The target is a metalloregulator ArsR/SmtB family transcription factor from Gammaproteobacteria.

Target sequence: MSSADLLNSLSHPTRLHIVQLLHTENGLCVNDVAARLEISQANASRHLCLLNQGGAVVFERQHNKKIYKAKPLVVELINTAEEAAKH

Starting nanobody, numbered sequentially rather than by an antibody scheme: EVQLVESGGGVVQPGGSLRLSCAASGFTVSDNSMYWYRQAAGIERELIARISKDGKLFYVDSVKGRFTISRDNSENTMYLQMNSLRAEDTGLYYCAKEKLGKIPPSPLIWGQGTLVTVSS

Here is the predicted structure of the unmutated complex.
């Protein structure tokens, strides 16, 4: 998995918000993401899949549900990008 | 101080009904997205319903058509009407709100929970 794949997975406003939400809550399932960001379950699932394929998030199964978590270094990357975009 | 206090839990038979209340203090319920979660023994909390500050409703598939989330602004209280209860609905029920109600999302603030037991 390349850094370009990672950056591509992050180049969408909804996916940036998902990573931040996952970090804030220390892991969530697709239903939580959909409810919190007011998007459909299908939309949330697609974004989580794209984030996982790009290496921005990981998941573990708990009671037949995937619990997604943001990688801490990716959260730092997003925070830096947001600061750069303000100036 | 922000507080959320759940009440209305109890023991019911399958097919029965309960109404849960989430009394809020320190903030206005209608200004916030509000959530109901439940937790069965040995399992992580799972989202069941949300009412957004603009009144949009969200339900997970397992409760659609059986549960209704609502709020009463004069009482500053959120409700969960639970009908056609099943054994798998047994658990602790929590209400929650966003801490700051802003984007990017902030952590949820939780109540202490009210126990619902569905058994014959």
């Amino acid at each position: 998995m390349s850094s370009a794949d990672l950056l591509n997975s992050l180049s969408h406003p909804t996916r940036l918000h998902i990573v931040q939400l996952l970090h804030t809550e220390n892991g969530l399932c697709v239903n939580d993401v959909a409810a919190r960001l007011e998007i459909s379950q299908a939309n949330a699932s697609r974004h989580l899949c794209l984030l996982n394929q790009g290496g921005a998030v990981v998941f573990e199964r708990q009671h037949n549900k995937k619990i997604y978590k943001a990688k801490p270094l990716v959260v730092e990357l997003i925070n830096t990008a947001e600061e750069a975009a303000k100036h | 101080e922000v507080q959320l206090v759940e009440s209305g839990g109890g023991v019911v038979q399958p097919g029965g009904s309960l109404r849960l209340s989430c009394a809020a203090s320190g903030f206005t319920v209608s200004d916030n997205s509000m959530y109901w979660y439940r937790q069965a023994a040995g399992i992580e909390r799972e989202l069941i319903a949300r009412i957004s500050k603009d009144g949009k409703l969200f339900y997970v598939d397992s409760v659609k058509g059986r549960f209704t989330i609502s709020r009463d602004n004069s009482e500053n209280t959120m409700y969960l009407q639970m009908n056609s209860l099943r054994a798998e609905d047994t658990g602790l029920y929590y209400c929650a709100k966003e801490k700051l109600g802003k984007i990017p999302p902030s952590p949820l603030i939780w109540g202490q929970g009210t126990l619902v037991t569905v058994s014959s």

All structures and binding effects described here are computed predictions, not measurements.

Is pairing F58S with P107V in the starting binder bad news for binding?

Yes, predicted binding suffers badly. The binder's F58, in CDR2, rests against target A35, and its P107, in CDR3, against target T24. The mutant cannot be placed reliably, and this pair alone cannot show which swap is responsible. The starting design remains the running best.

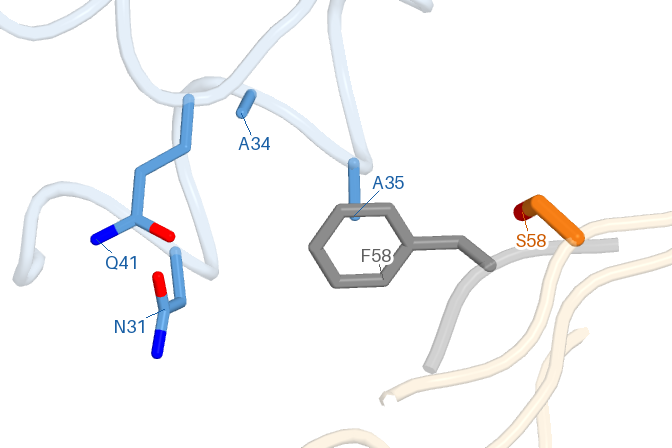
F58S near target N31, A34, A35 and Q41, with the old side chain gray, the new one orange and target residues blue. In every panel, a dashed line is a polar contact in that particular model; the description keeps to bonds found in a majority of the models.

Are P104R and L108N together likely to harm binding?

Yes, the predicted harm is large. In CDR3, P104 touches target Q20, while L108 lies against target R36 and hydrogen-bonds through its backbone to target E25. Both nonpolar side chains turn polar, and no dependable binding arrangement emerges.

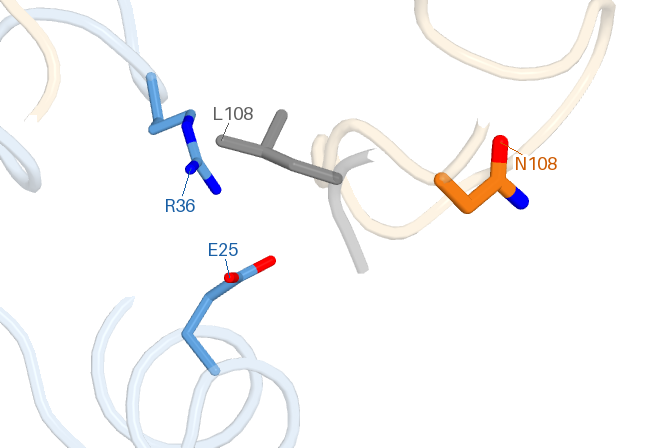
L108N beside target E25 and R36.

How would binding shift if the binder took on Y35Q?

It is predicted to weaken sharply. Y35, in CDR1, covers A35 and R36 on a target helix, whereas the mutant's placement is uncertain. Glutamine probably cannot replace the broad face that the aromatic ring offers those residues.

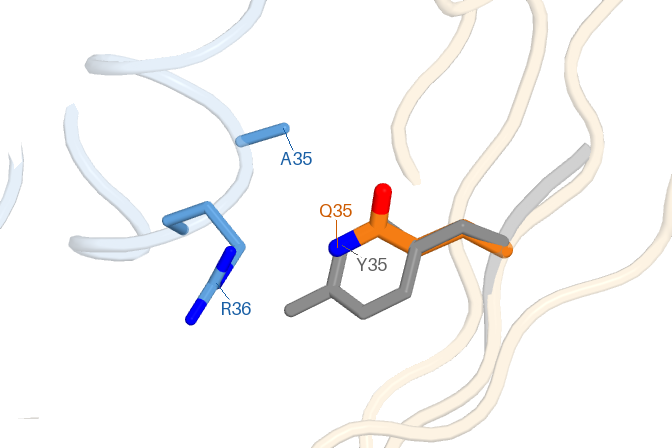
Y35Q beside target A35 and R36.

Does F58I make this a better or a worse binder?

A much worse one, by prediction. Without the F58 ring against target A35, the complex has no well-defined fit. Isoleucine is also hydrophobic, which suggests that the ring's flat shape or reach matters here.

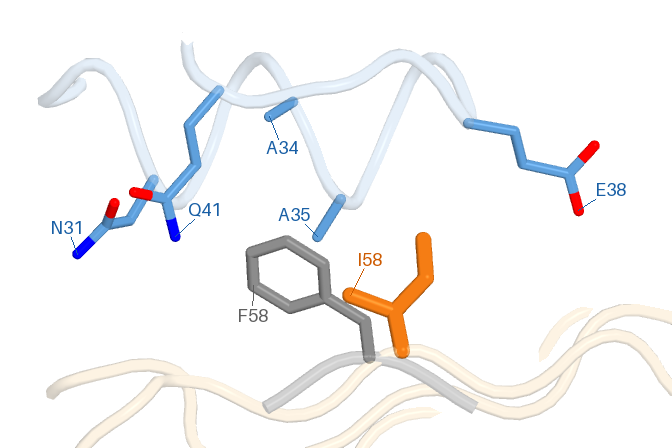
F58I near target N31, A34, A35, E38 and Q41.

Frankly, is R50H bad news for binding?

Yes, modelled binding falls steeply. R50, in CDR2, leans on target A35 and hydrogen-bonds to its backbone. The mutant's contacts are unresolved, but histidine is shorter and usually uncharged, so it may be unable to make that bond.

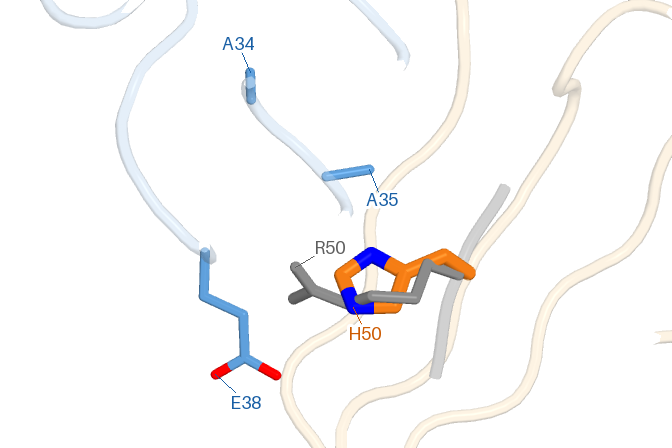
R50H near target A34, A35 and E38.

Is P107H likely to be harmful?

Yes, binding is predicted to weaken, though less drastically than with the preceding mutants. The binder's P107 sits against target T24, and with histidine the docking becomes uncertain. Proline may supply both a compact contact and a restraint on the shape of CDR3.

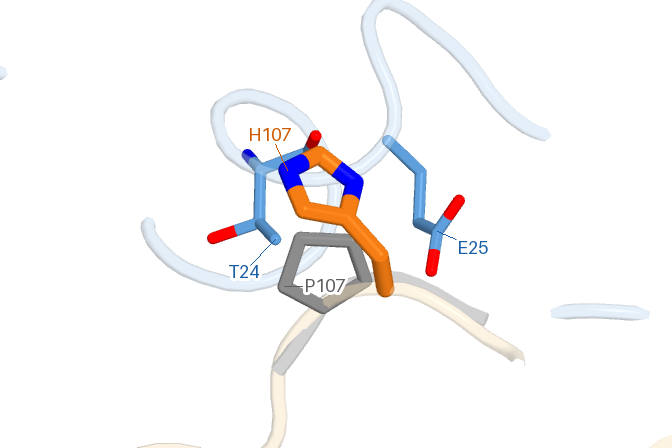
P107H beside target T24 and E25.

How would binding shift with S106D?

It is expected to stay about the same, so the swap is not kept. Serine and aspartate at this CDR3 position both hydrogen-bond to target R36 through the binder's backbone, which may explain why one small polar side chain can stand in for another.

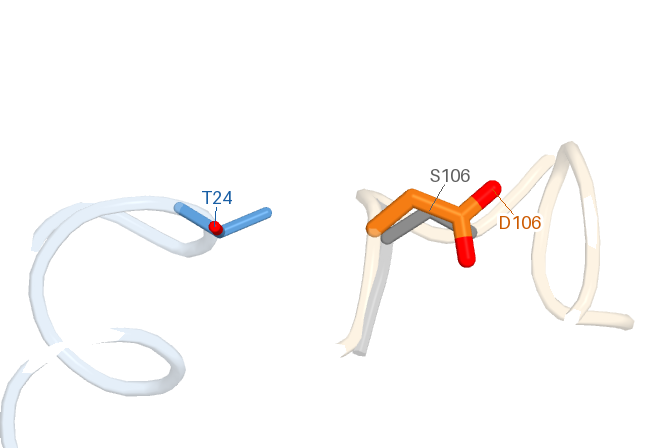
S106D near target T24.

Would you judge the P107L mutant a better or a worse binder?

A far worse one, as computed. Proline's contact with target T24 gives way to an unresolved interface. Since histidine also does poorly, proline's geometry seems to count for more than hydrophobicity alone.

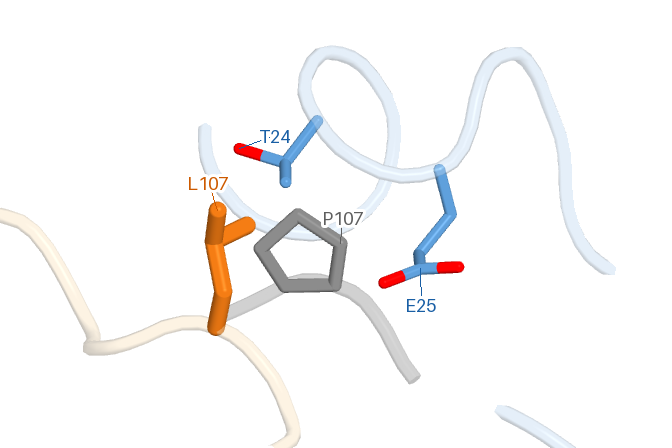
P107L beside target T24 and E25.

Is combining I103L with L108T bad news?

Yes, predicted binding drops heavily. In CDR3, I103 only grazes target H17, while L108 engages target E25 and R36. That makes L108T the likelier cause, but the swaps are not separated, and the mutant yields no trustworthy contacts.

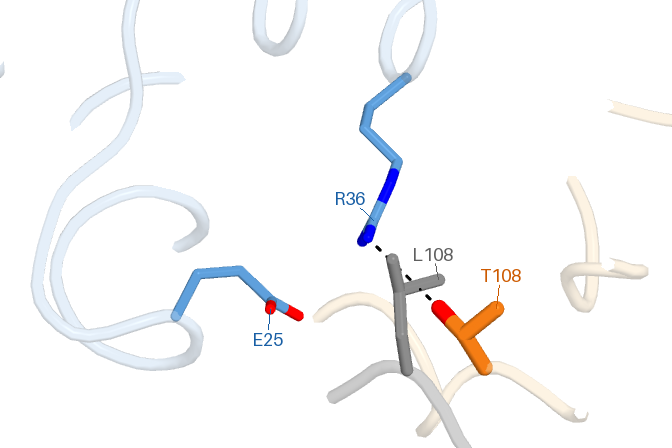
L108T beside target E25 and R36.

Is S106I likely to hurt binding?

Yes, the modelled loss is large. The backbone bond from binder S106 to target R36 survives with aspartate, yet isoleucine leaves the binder without a clear placement. A branched, nonpolar side chain may crowd or distort this part of the loop.

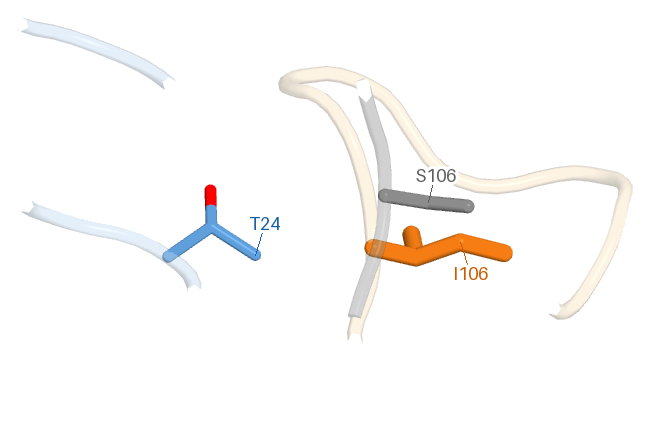
S106I near target T24.

How would binding shift if the binder took on K102R?

It is predicted to strengthen greatly, and this mutant becomes the running best. K102, in CDR3, has no consistent contact. R102 lies against target E38 and forms a salt bridge with it, hydrogen-bonds to the backbone of target R36, and bonds through its own backbone to target H17. The contact between binder P104 and target Q20 is lost. The charge is unchanged, so arginine's longer reach and additional hydrogen-bond donors probably explain the gain.

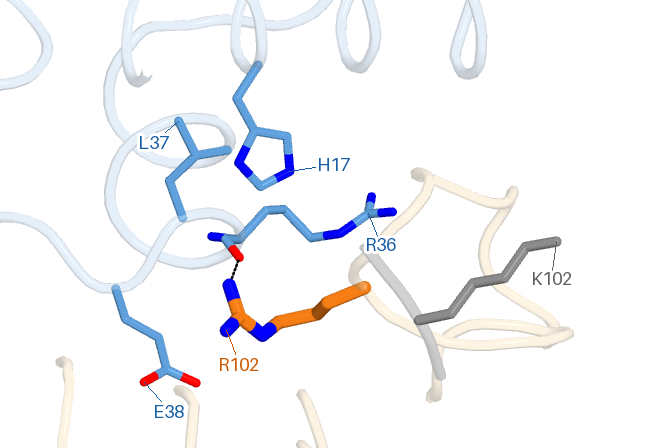
K102R among target H17, R36, L37 and E38.

Do S33F and L108I turn the running best into a better or a worse binder?

A much worse one, according to the prediction. S33, in CDR1, hydrogen-bonds to target E38, which a phenylalanine side chain cannot do, and isoleucine may fit target R36 less well than L108 does. The mutant's position is uncertain, and either swap could be responsible.

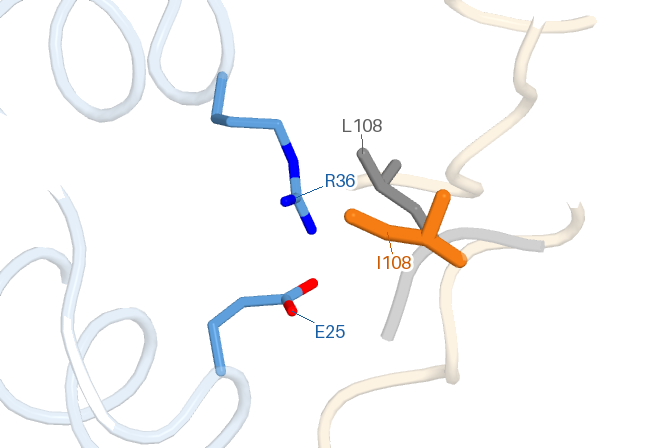
L108I beside target E25 and R36, with the mutant laid onto the earlier design's pose.

Frankly, are V29F and I103D bad news for binding?

No, good news: predicted binding rises, and both swaps join K102R in the running best. Binder position 29, in CDR1, has no lasting target contact before or after. I103 rests on target H17, whereas D103 only brushes it. Binder S33 loses its hydrogen bond to target E38, but binder D54 also ceases to sit close to that like-charged residue. Less repulsion may help, though the contacts neither clearly explain the gain nor single out one swap.

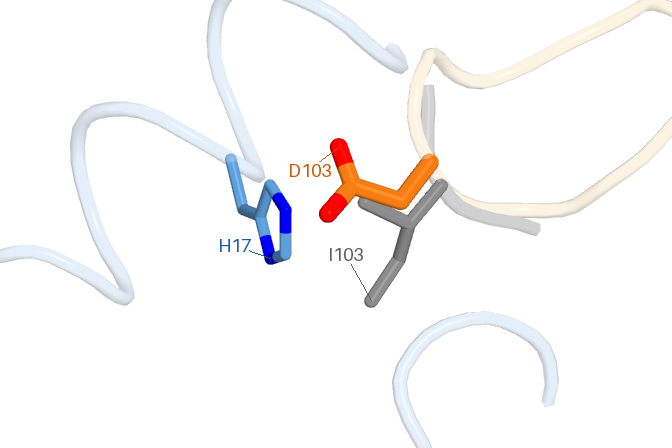
I103D beside target H17.

Are F58T and R102Y together likely to harm binding?

Yes, the expected harm is severe. In the running best, F58 spans target N31, A34 and A35, while R102 holds target E38 and the backbone of target R36. The mutant gives up both that ring and that positive charge, and no convincing complex results.

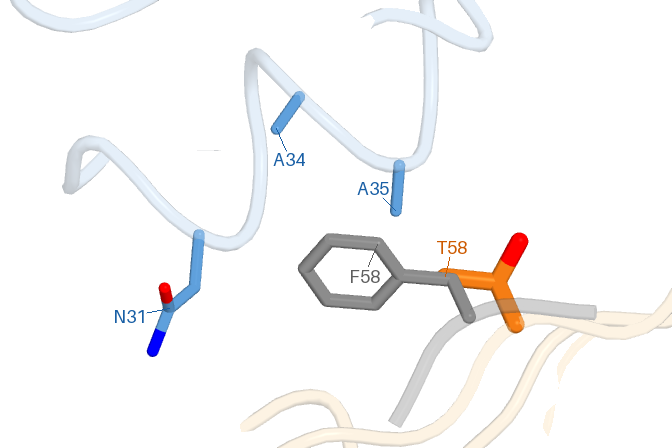
F58T near target N31, A34 and A35.

How would binding shift with F58N and P107R?

It is predicted to weaken greatly. Polar side chains replace the ring over target N31, A34 and A35 and the proline against target T24. The new contacts cannot be established, but the result agrees with the single swaps at both positions.

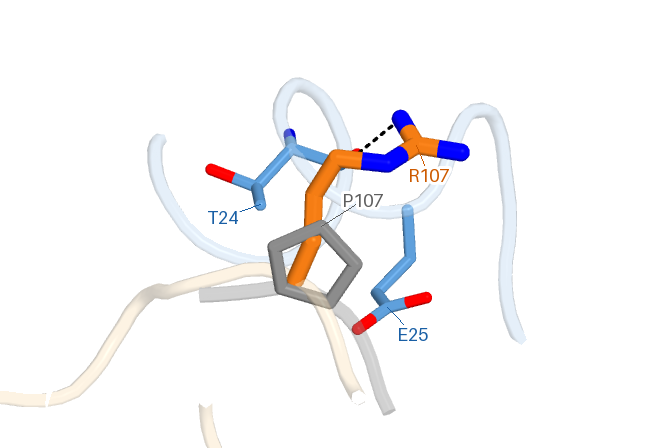
P107R beside target T24 and E25.

Does S33R make a better or a worse binder?

Neither; predicted binding stays comparable, and the swap is not kept. Binder S33 now only skims target E38. R33 lies against it, forms a salt bridge with it and hydrogen-bonds to the backbone of target R36, but binder R102 loses those same contacts. Binder Y35 also gains a hydrogen bond to target R36, and binder L47 gains contacts with target D32 and A35. The arginines appear to compete for one site, leaving no net benefit.

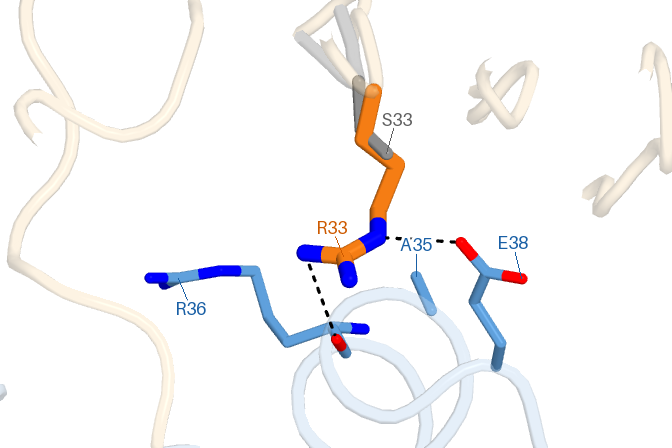
S33R near target A35, R36 and E38.

Is pairing P107L with L108Q bad news?

Yes, computed binding suffers greatly. The original residues meet target T24, E25 and R36, while the mutant has no reliable placement. P107L alone is very damaging in the starting design, so the share owed to L108Q is unknown.

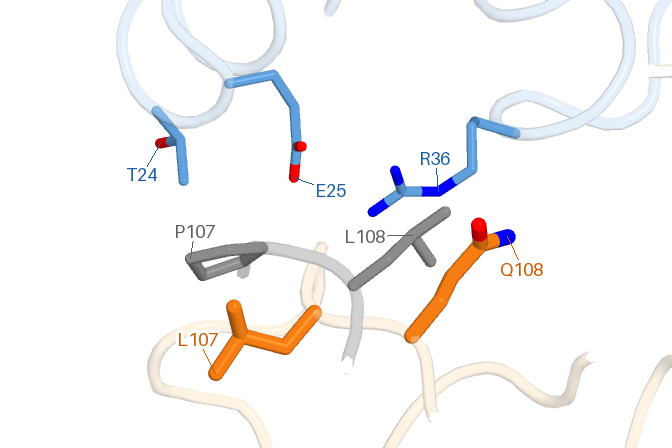
P107L and L108Q beside target T24, E25 and R36.

Which design comes out best overall?

The one carrying V29F, K102R and I103D, which has a confidently modelled interface and is predicted to bind far better than the start.

Its sequence: EVQLVESGGGVVQPGGSLRLSCAASGFTFSDNSMYWYRQAAGIERELIARISKDGKLFYVDSVKGRFTISRDNSENTMYLQMNSLRAEDTGLYYCAKEKLGRDPPSPLIWGQGTLVTVSS

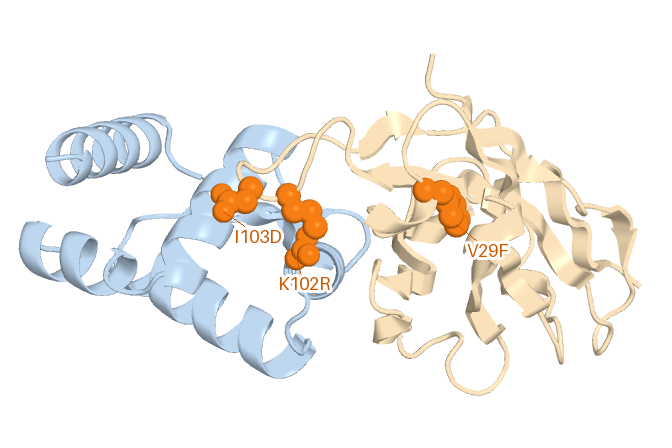
The whole final complex, with the target pale blue, the binder pale orange and side chains that differ from the start as orange spheres.

What does this target want from a binder?

Around the target helix bearing A35 and R36, the predictions favor aromatic rings at binder positions 35 and 58 and a long hydrogen-bond donor, arginine, at 50. They also favor arginine over lysine at binder 102, reaching target E38 and the backbone of target R36. A second arginine at binder 33 adds no clear benefit.

Along CDR3, they favor a small polar residue at 106 and proline at 107. Leucine at 108 looks worth keeping, although it is only ever changed alongside another residue. Other modelled contacts go untested, including salt bridges from binder E98 to target R36 and from binder E46 to target K65, and a hydrogen bond from binder Y37 to target D32.

The predictions argue against removing the binder's rings at 35 or 58, shortening R50, placing a branched hydrophobic residue at 106, or replacing P107 with something bulkier.